Client: My target is the inner membrane protein DUF1819, or possibly one domain of it, and my binder is a nanobody.

Target sequence: MQNLEYSAGAVSKGFWFQEFKKYTEMIKIGKTEGEIRELQERENILMASSPSYGKRIISEISKRRKVLSKEIVKLFFDLDISNQKLINLLGIMITDRLFFEYIYEVYRENIILGTKDFEDSSTRIFFKNKSEQSKKVAGFTEQTKKRLGTAYKTYLKEANLLEEENGILIYHKPIMDLQLEAEMKKPSFYSYFKALTGVA

Starting nanobody: QVQLQESGGGLVQPGGSLRLSCAASGSISRIIIMGWYRQAPGKQREPVAISFLTGPTSYAEPVKGRFTISRDNAQNKVYLQMNSLKPEDTAVYYCWLLGTGGPPGSWGQGTQVTVSS

Predicted structure:
Amino acid sequence: MQNLEYSAGAVSKGFWFQEFKKYTEMIKIGKTEGEIRELQERENILMASSPSYGKRIISEISKRRKVLSKEIVKLFFDLDISNQKLINLLGIMITDRLFFEYIYEVYRENIILGTKDFEDSSTRIFFKNKSEQSKKVAGFTEQTKKRLGTAYKTYLKEANLLEEENGILIYHKPIMDLQLEAEMKKPSFYSYFKALTGVA
Amino acid sequence: QVQLQESGGGLVQPGGSLRLSCAASGSISRIIIMGWYRQAPGKQREPVAISFLTGPTSYAEPVKGRFTISRDNAQNKVYLQMNSLKPEDTAVYYCWLLGTGGPPGSWGQGTQVTVSS
Repeated sequence: MQNLEYSAGAVSKGFWFQEFKKYTEMIKIGKTEGEIRELQERENILMASSPSYGKRIISEISKRRKVLSKEIVKLFFDLDISNQKLINLLGIMITDRLFFEYIYEVYRENIILGTKDFEDSSTRIFFKNKSEQSKKVAGFTEQTKKRLGTAYKTYLKEANLLEEENGILIYHKPIMDLQLEAEMKKPSFYSYFKALTGVA
Repeated sequence: QVQLQESGGGLVQPGGSLRLSCAASGSISRIIIMGWYRQAPGKQREPVAISFLTGPTSYAEPVKGRFTISRDNAQNKVYLQMNSLKPEDTAVYYCWLLGTGGPPGSWGQGTQVTVSS
């Protein structure tokens, strides 16, 4: 992971898969980021509930797209929905160090161990350990850590890595497309591939 | 420069149906985004239904389940089927299309839909 600072930004950022997909389609057909921002500002093409919310969505989706390789973006519309959601999740993991480490230290570890049920205690332990390692995270309020935990859980559910059955959350491994897997095994993405699959 | 022509508006009773049509002409090479917007008296123009080439179609919450957007790609036509119409649906309806070539998206001139007993 790069020199990113830990951030609590996830508390205000949705998974925004439909918006990511629409944005990516516009990029693929040759629209610039500036043109897409103008279309959203003038025409509300994402149907956001307010102008400020729409601006926030565009800003975040732009960051997620920028960290993805041309090869991954080129594959996007050839993949099934589950794999498209994994690409969106990859964009979040690359741009949010604390969330990436949550995936690596909580999700990955439970996949390796064969754990069935997600427990909120795993999240509390994560923040306890991270607070001991980072003054930034130690400075988060308990309310902020709780909201982050809720956001991370939502990201995992939206990406089909957690599934709710009878009030219980169940861990799932991704079924990764071979072309996406090949791109994620490249050096610049390999740590994210390990995080999602549990390989050593 | 793309020219759009809407048709199919009119007066209808509550619970009725209308089908709006939009024909695109001019130098558009391929329609990528197509939509219907509406403007009620005293309100801002708002999106009603927007269809992206490969993504799912989006509908405004008040019309979800009642309105359906569709397209005829060969003829560059877009349709809005409006069922179970309510007085709140009264507005001028505008077609909006964005293609891969040429300038920013094009607007039609609008067609009046009035839902009244």

What is the site like?

Consultant: It is mostly helical. With each chain numbered sequentially, the target offers charged K21, K22, E25, K31 and E43 alongside hydrophobic M26, I29, L39, I45 and M47. The nanobody meets it with its CDR loops and some framework. All structures and binding outcomes here are computed, not measured, and may be mistaken.

Client: With that nanobody as the template, how about P to R at position 56 and L to Q at position 98?

Consultant: This mutant underperforms in silico. In the template, CDR2's P56 rests on target Q18 and CDR3's L98 on target K31. The mutant docks differently, with R56 forming a salt bridge to target E109 and Q98 hydrogen-bonding to target Y104.

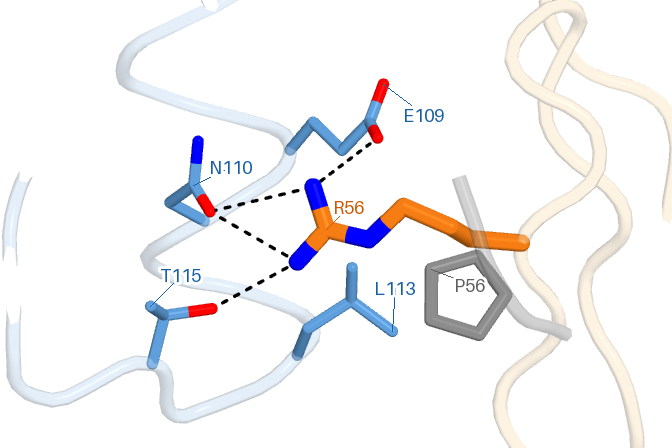
P to R at position 56 near target E109, N110, L113 and T115, with the old side chain overlaid in gray, the new in orange and target residues in blue. The close-ups each come from a single predicted structure, whose polar contacts are dashed; the text follows the consensus of the predictions, so the two can differ.

Client: And F to R at position 52 with T to Y at position 54?

Consultant: It underperforms badly in silico, with no reliable docking. In CDR2, F52 normally lies against target K22, E25 and M26, while T54 hydrogen-bonds to target E25. Arginine may be a poor substitute for the ring, or tyrosine too bulky.

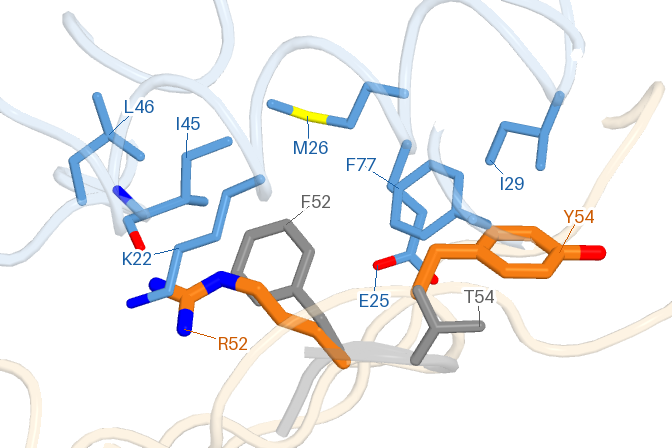
F to R at position 52 and T to Y at position 54, overlaid near target K22, E25 and M26.

Client: What about I to V at position 50 and F to L at position 52?

Consultant: In silico, these underperform by a wide margin. Shortening CDR2's residue 50 loses target I45, and L52 misses target M26. The nanobody's L53 also loses its backbone bond to target E25. Staying hydrophobic seems insufficient without the reach.

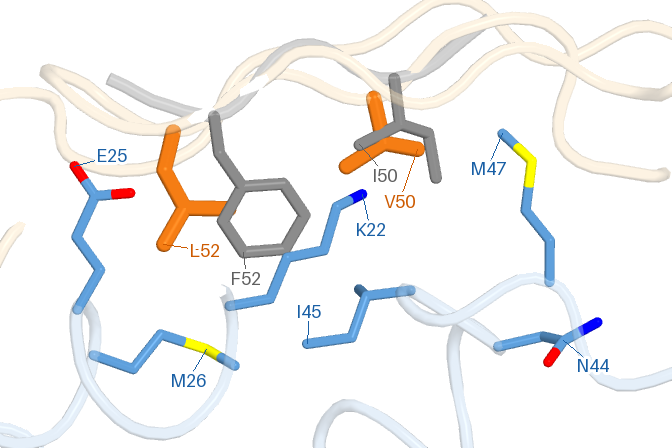
I to V at position 50 and F to L at position 52, near target M26, I45 and M47.

Client: Suppose I combine I to W at position 32, F to E at position 52 and S to N at position 58?

Consultant: That underperforms severely in silico, and its placement is uncertain. The mutations disturb CDR1's contact with target I29, the ring at 52 and S58's hydrogen bond to target K22. Glutamate might also repel target E25.

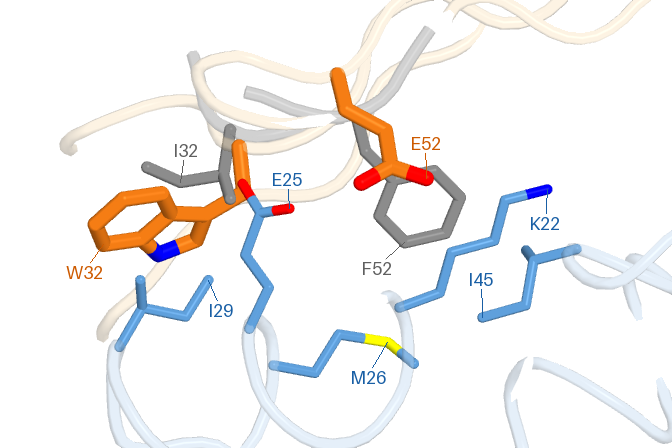
I to W at position 32 and F to E at position 52, overlaid near target E25 and I29.

Client: And F to E at position 52 with W to V at position 96?

Consultant: It too underperforms heavily in silico, without a trustworthy pose. CDR3's W96 covers target L39, E43 and I45, so removing both rings probably sacrifices much buried surface.

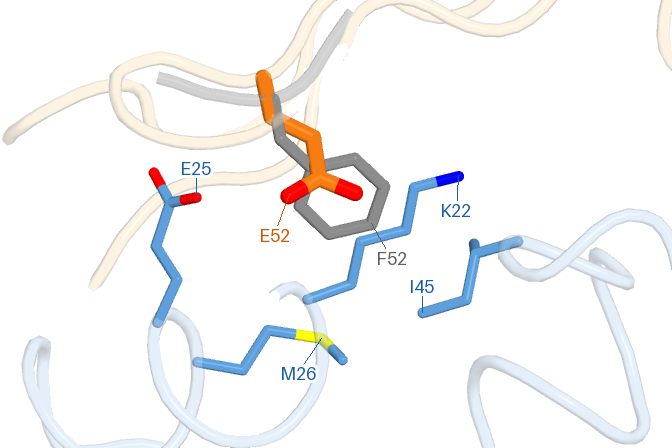
F to E at position 52, overlaid near target K22, E25, M26 and I45.

Client: How about G to A at position 55 and P to V at position 103?

Consultant: This mutant outperforms the template in silico and replaces it. G55 only grazes the target, whereas A55 nestles against target K21 and K22 and bonds to E25 through its backbone. In CDR3, V103 reaches target E35, E38 and L39, where proline has no steady contact. Either may help by filling space, although F52 loses target M26.

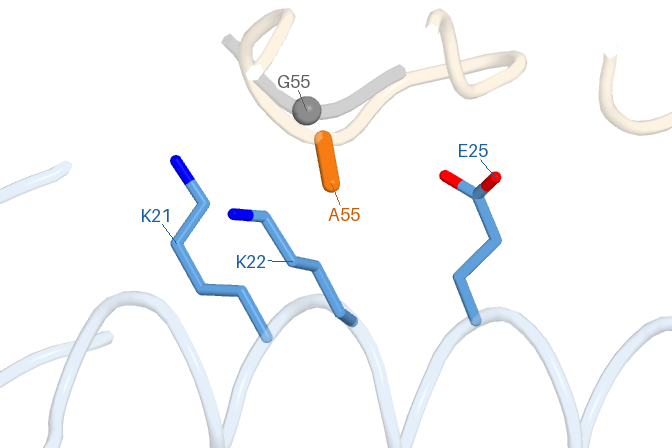
G to A at position 55, near target K21, K22 and E25.

Client: Next, T to S at position 54 and G to S at position 102?

Consultant: The pair outperforms in silico, becoming the template. S54 drops threonine's side-chain bond to target E25 but keeps the backbone one. CDR3's S102 gains a backbone bond to target K31, which glycine merely brushes, and that may explain the gain.

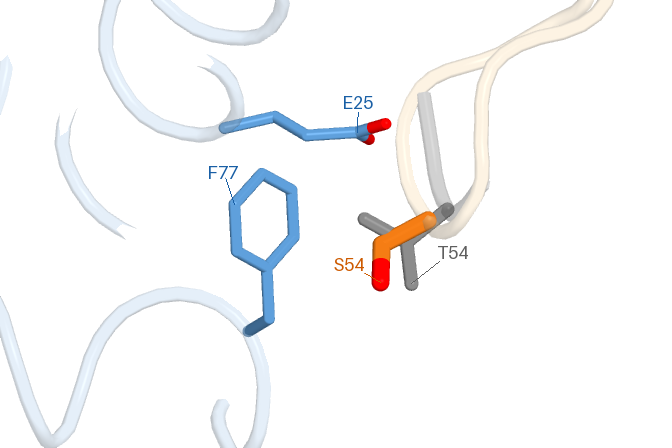
T to S at position 54, near target E25 and F77.

Client: What of A to R at position 55, Y to F at position 59 and L to S at position 98?

Consultant: They underperform sharply in silico, giving no dependable pose. Arginine would bring bulk and positive charge beside target K21 and K22, while serine probably cannot replace L98's packing against target K31 and L39. Y59, in CDR2, hardly meets the target.

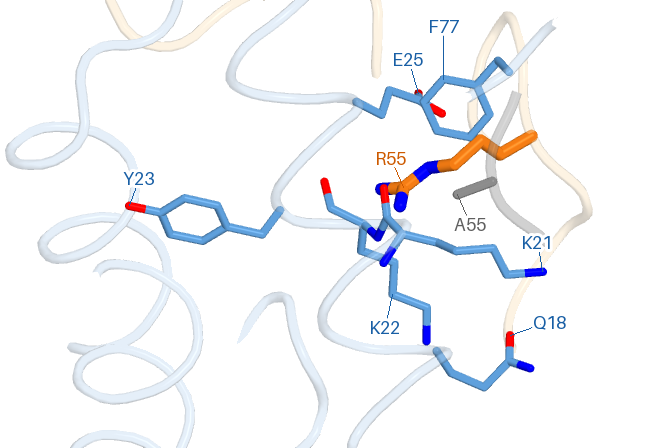
A to R at position 55, overlaid near target K21, K22 and E25.

Client: And Y to D at position 59 with S to W at position 102?

Consultant: In silico it underperforms. Residue 59 stays peripheral, and W102 only keeps the backbone bond to target K31. CDR2 contacts rearrange, with A55 losing its bond to target E25, but the cause is unclear.

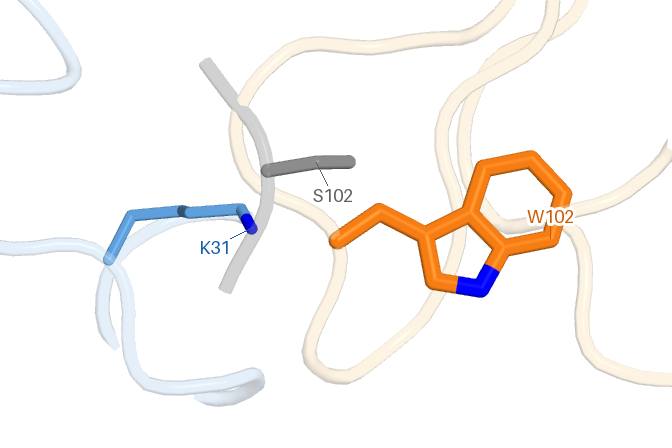
S to W at position 102, near target K31.

Client: Consider P to L at position 56, Y to K at position 59 and P to H at position 104.

Consultant: That mutant underperforms in silico. L56 adds target K22 to proline's contact with K21, and CDR3's H104 gains a hydrogen bond to target R42, while K59 remains marginal. However, A55 loses target K21. Replacing prolines may loosen the loops.

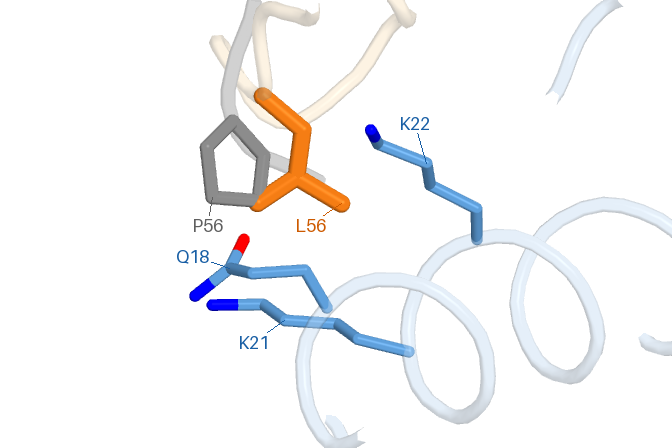
P to L at position 56, near target Q18, K21 and K22.

Client: What about F to W at position 52, S to T at position 54 and Y to L at position 59?

Consultant: This one outperforms in silico and is the new template. W52 keeps target K22 and I45 and trades E25 for M26, plausibly a better partner for a large ring. T54 restores the side-chain bond to target E25, and L59 stays peripheral. The nanobody's I31 also gains target K28 and I29, and its framework R45 forms a salt bridge with target E43. No mutation can take sole credit.

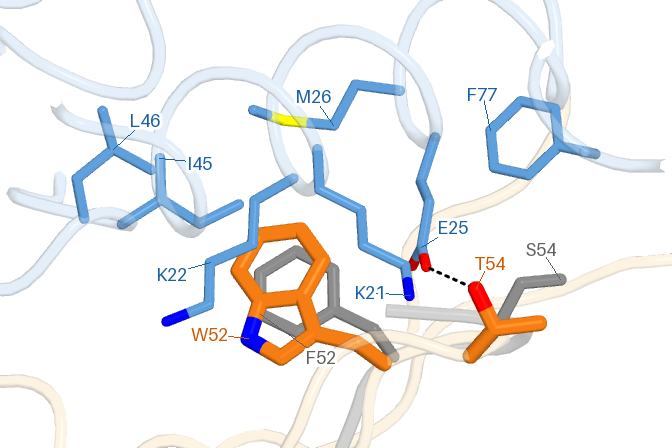
F to W at position 52 and S to T at position 54, near target K22, E25, M26 and I45.

Client: Then L to K at position 53 and L to I at position 59?

Consultant: Together they underperform in silico. K53 keeps the backbone bond to target E25 but loses leucine's packing there and forms no salt bridge. I59 still only skims target M47, and the nanobody's R45 loses its salt bridge.

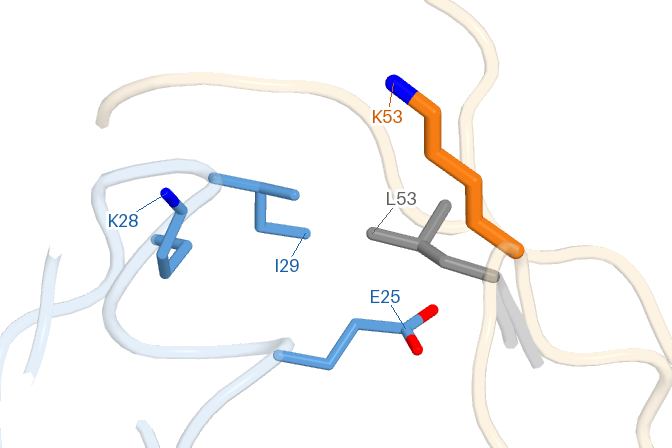
L to K at position 53, near target E25, K28 and I29.

Client: And T to E at position 54, S to N at position 58 and L to I at position 59?

Consultant: The mutant underperforms in silico. N58 preserves serine's contacts with target K22 and M47, and I59 changes little. E54 touches target F77 but gives up the side-chain bond to E25, and the like charges may repel.

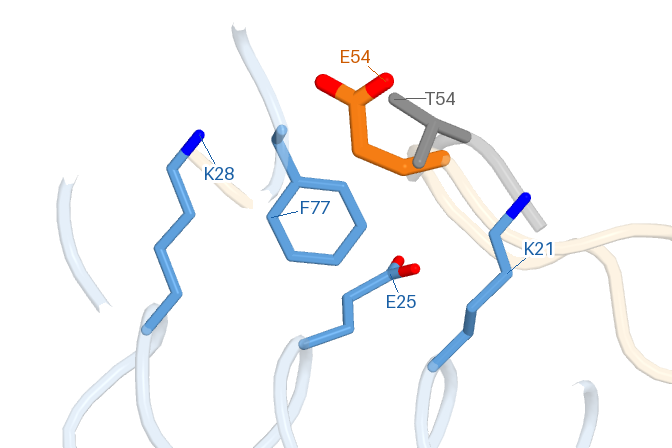
T to E at position 54, near target E25 and F77.

Client: How do L to V at position 98 and G to L at position 99 fare?

Consultant: They underperform in silico. L98 now spans target M26, I29, K31 and L39, a patch that valine seems too short to fill. L99 simply retains glycine's backbone bond to target K31.

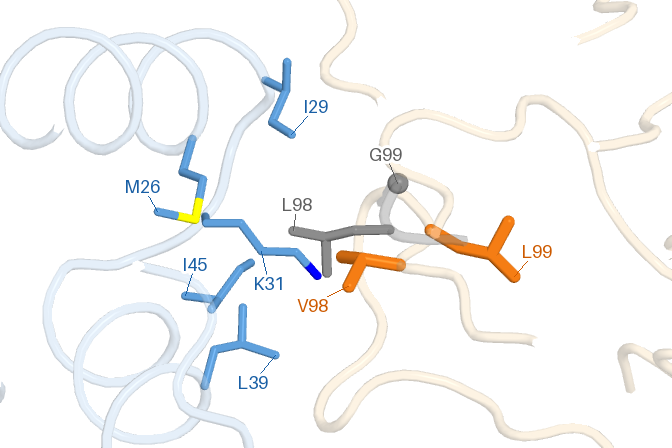
L to V at position 98 and G to L at position 99, near target M26, I29, K31 and L39.

Client: And W to D at position 52 with T to L at position 54?

Consultant: In silico this underperforms drastically, with no credible pose. Aspartate is ill suited to covering target M26 and I45, and leucine's side chain cannot hydrogen-bond to target E25.

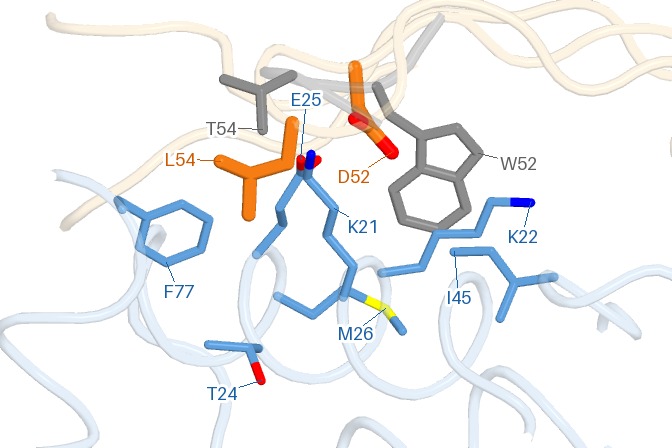
W to D at position 52 and T to L at position 54, overlaid near target E25, M26 and I45.

Client: What about S to G at position 58 and G to L at position 99?

Consultant: It greatly underperforms in silico. G58 loses the hydrogen bond to target K22 and most contact with M47, and this time L99 loses the backbone bond to target K31. The earlier mutant with L99 suffers less, hinting that the serine matters, though the accompanying mutations differ.

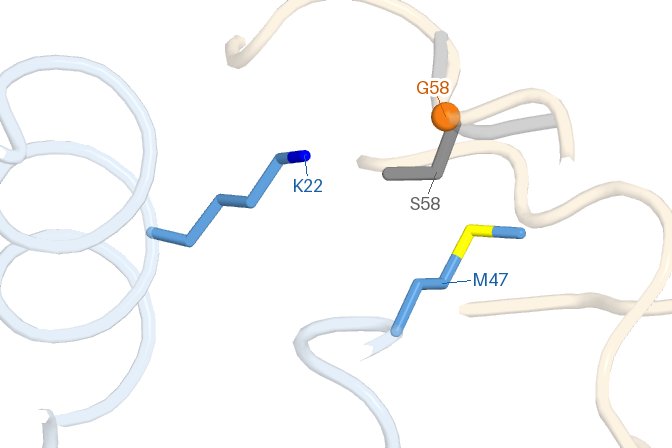
S to G at position 58, near target K22 and M47.

Client: And A to Y at position 55 with V to N at position 103?

Consultant: These underperform by a long way in silico. Y55 bonds to target K21's backbone but loses alanine's bond to E25, while N103 still touches target E35. The nanobody's I31 and I33 lose target I29, perhaps because the ring shifts the fit.

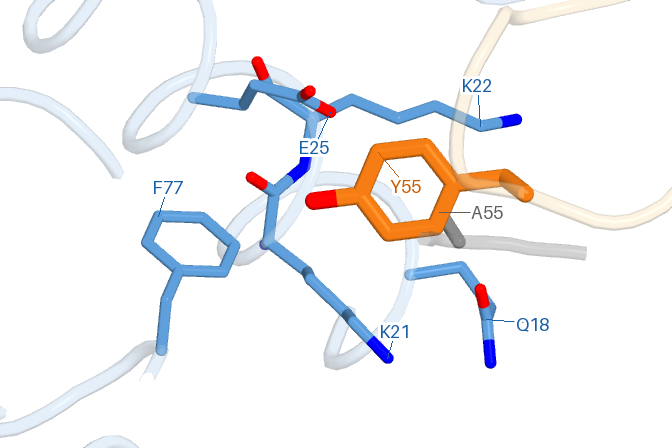
A to Y at position 55, near target K21, K22 and E25.

Client: Which design is best overall?

Consultant: The current template, which far outperforms the start in silico and has a confidently predicted interface. It carries W52, A55, L59, S102 and V103.

Final nanobody: QVQLQESGGGLVQPGGSLRLSCAASGSISRIIIMGWYRQAPGKQREPVAISWLTAPTSLAEPVKGRFTISRDNAQNKVYLQMNSLKPEDTAVYYCWLLGTGSVPGSWGQGTQVTVSS

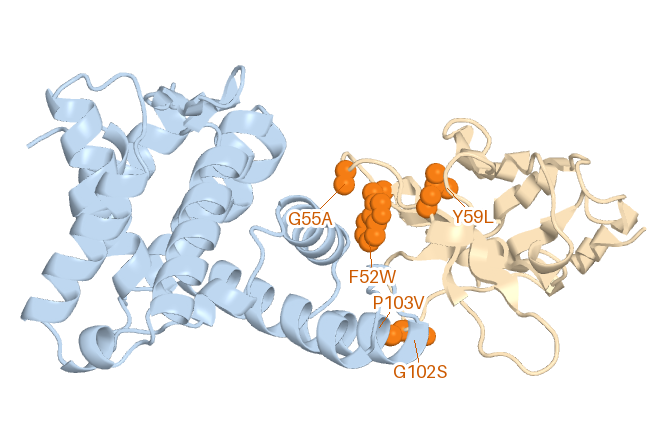
The final complex, with the target pale blue, the nanobody pale orange and side chains differing from the start as orange spheres.

Client: So what does this target want?

Consultant: The predictions favor an aromatic at nanobody position 52 against target K22, M26 and I45, with I50 and L98 filling nearby hydrophobic patches. They favor backbone bonds from positions 53 to 55 to target E25, threonine or serine at 54, alanine at 55 and serine at 58 for target K22. In CDR3, the best design has W96 on target I45, G99 bonding to K31 and V103 on E35, while its framework Y37, R45 and W107 engage target E43. Position 59 makes little contact.

They disfavor charge or a smaller side chain at 52, bulk at 54 or 55, shortening 50 or 98, and replacing P56. Since every mutant combines mutations, each single-position preference remains an inference.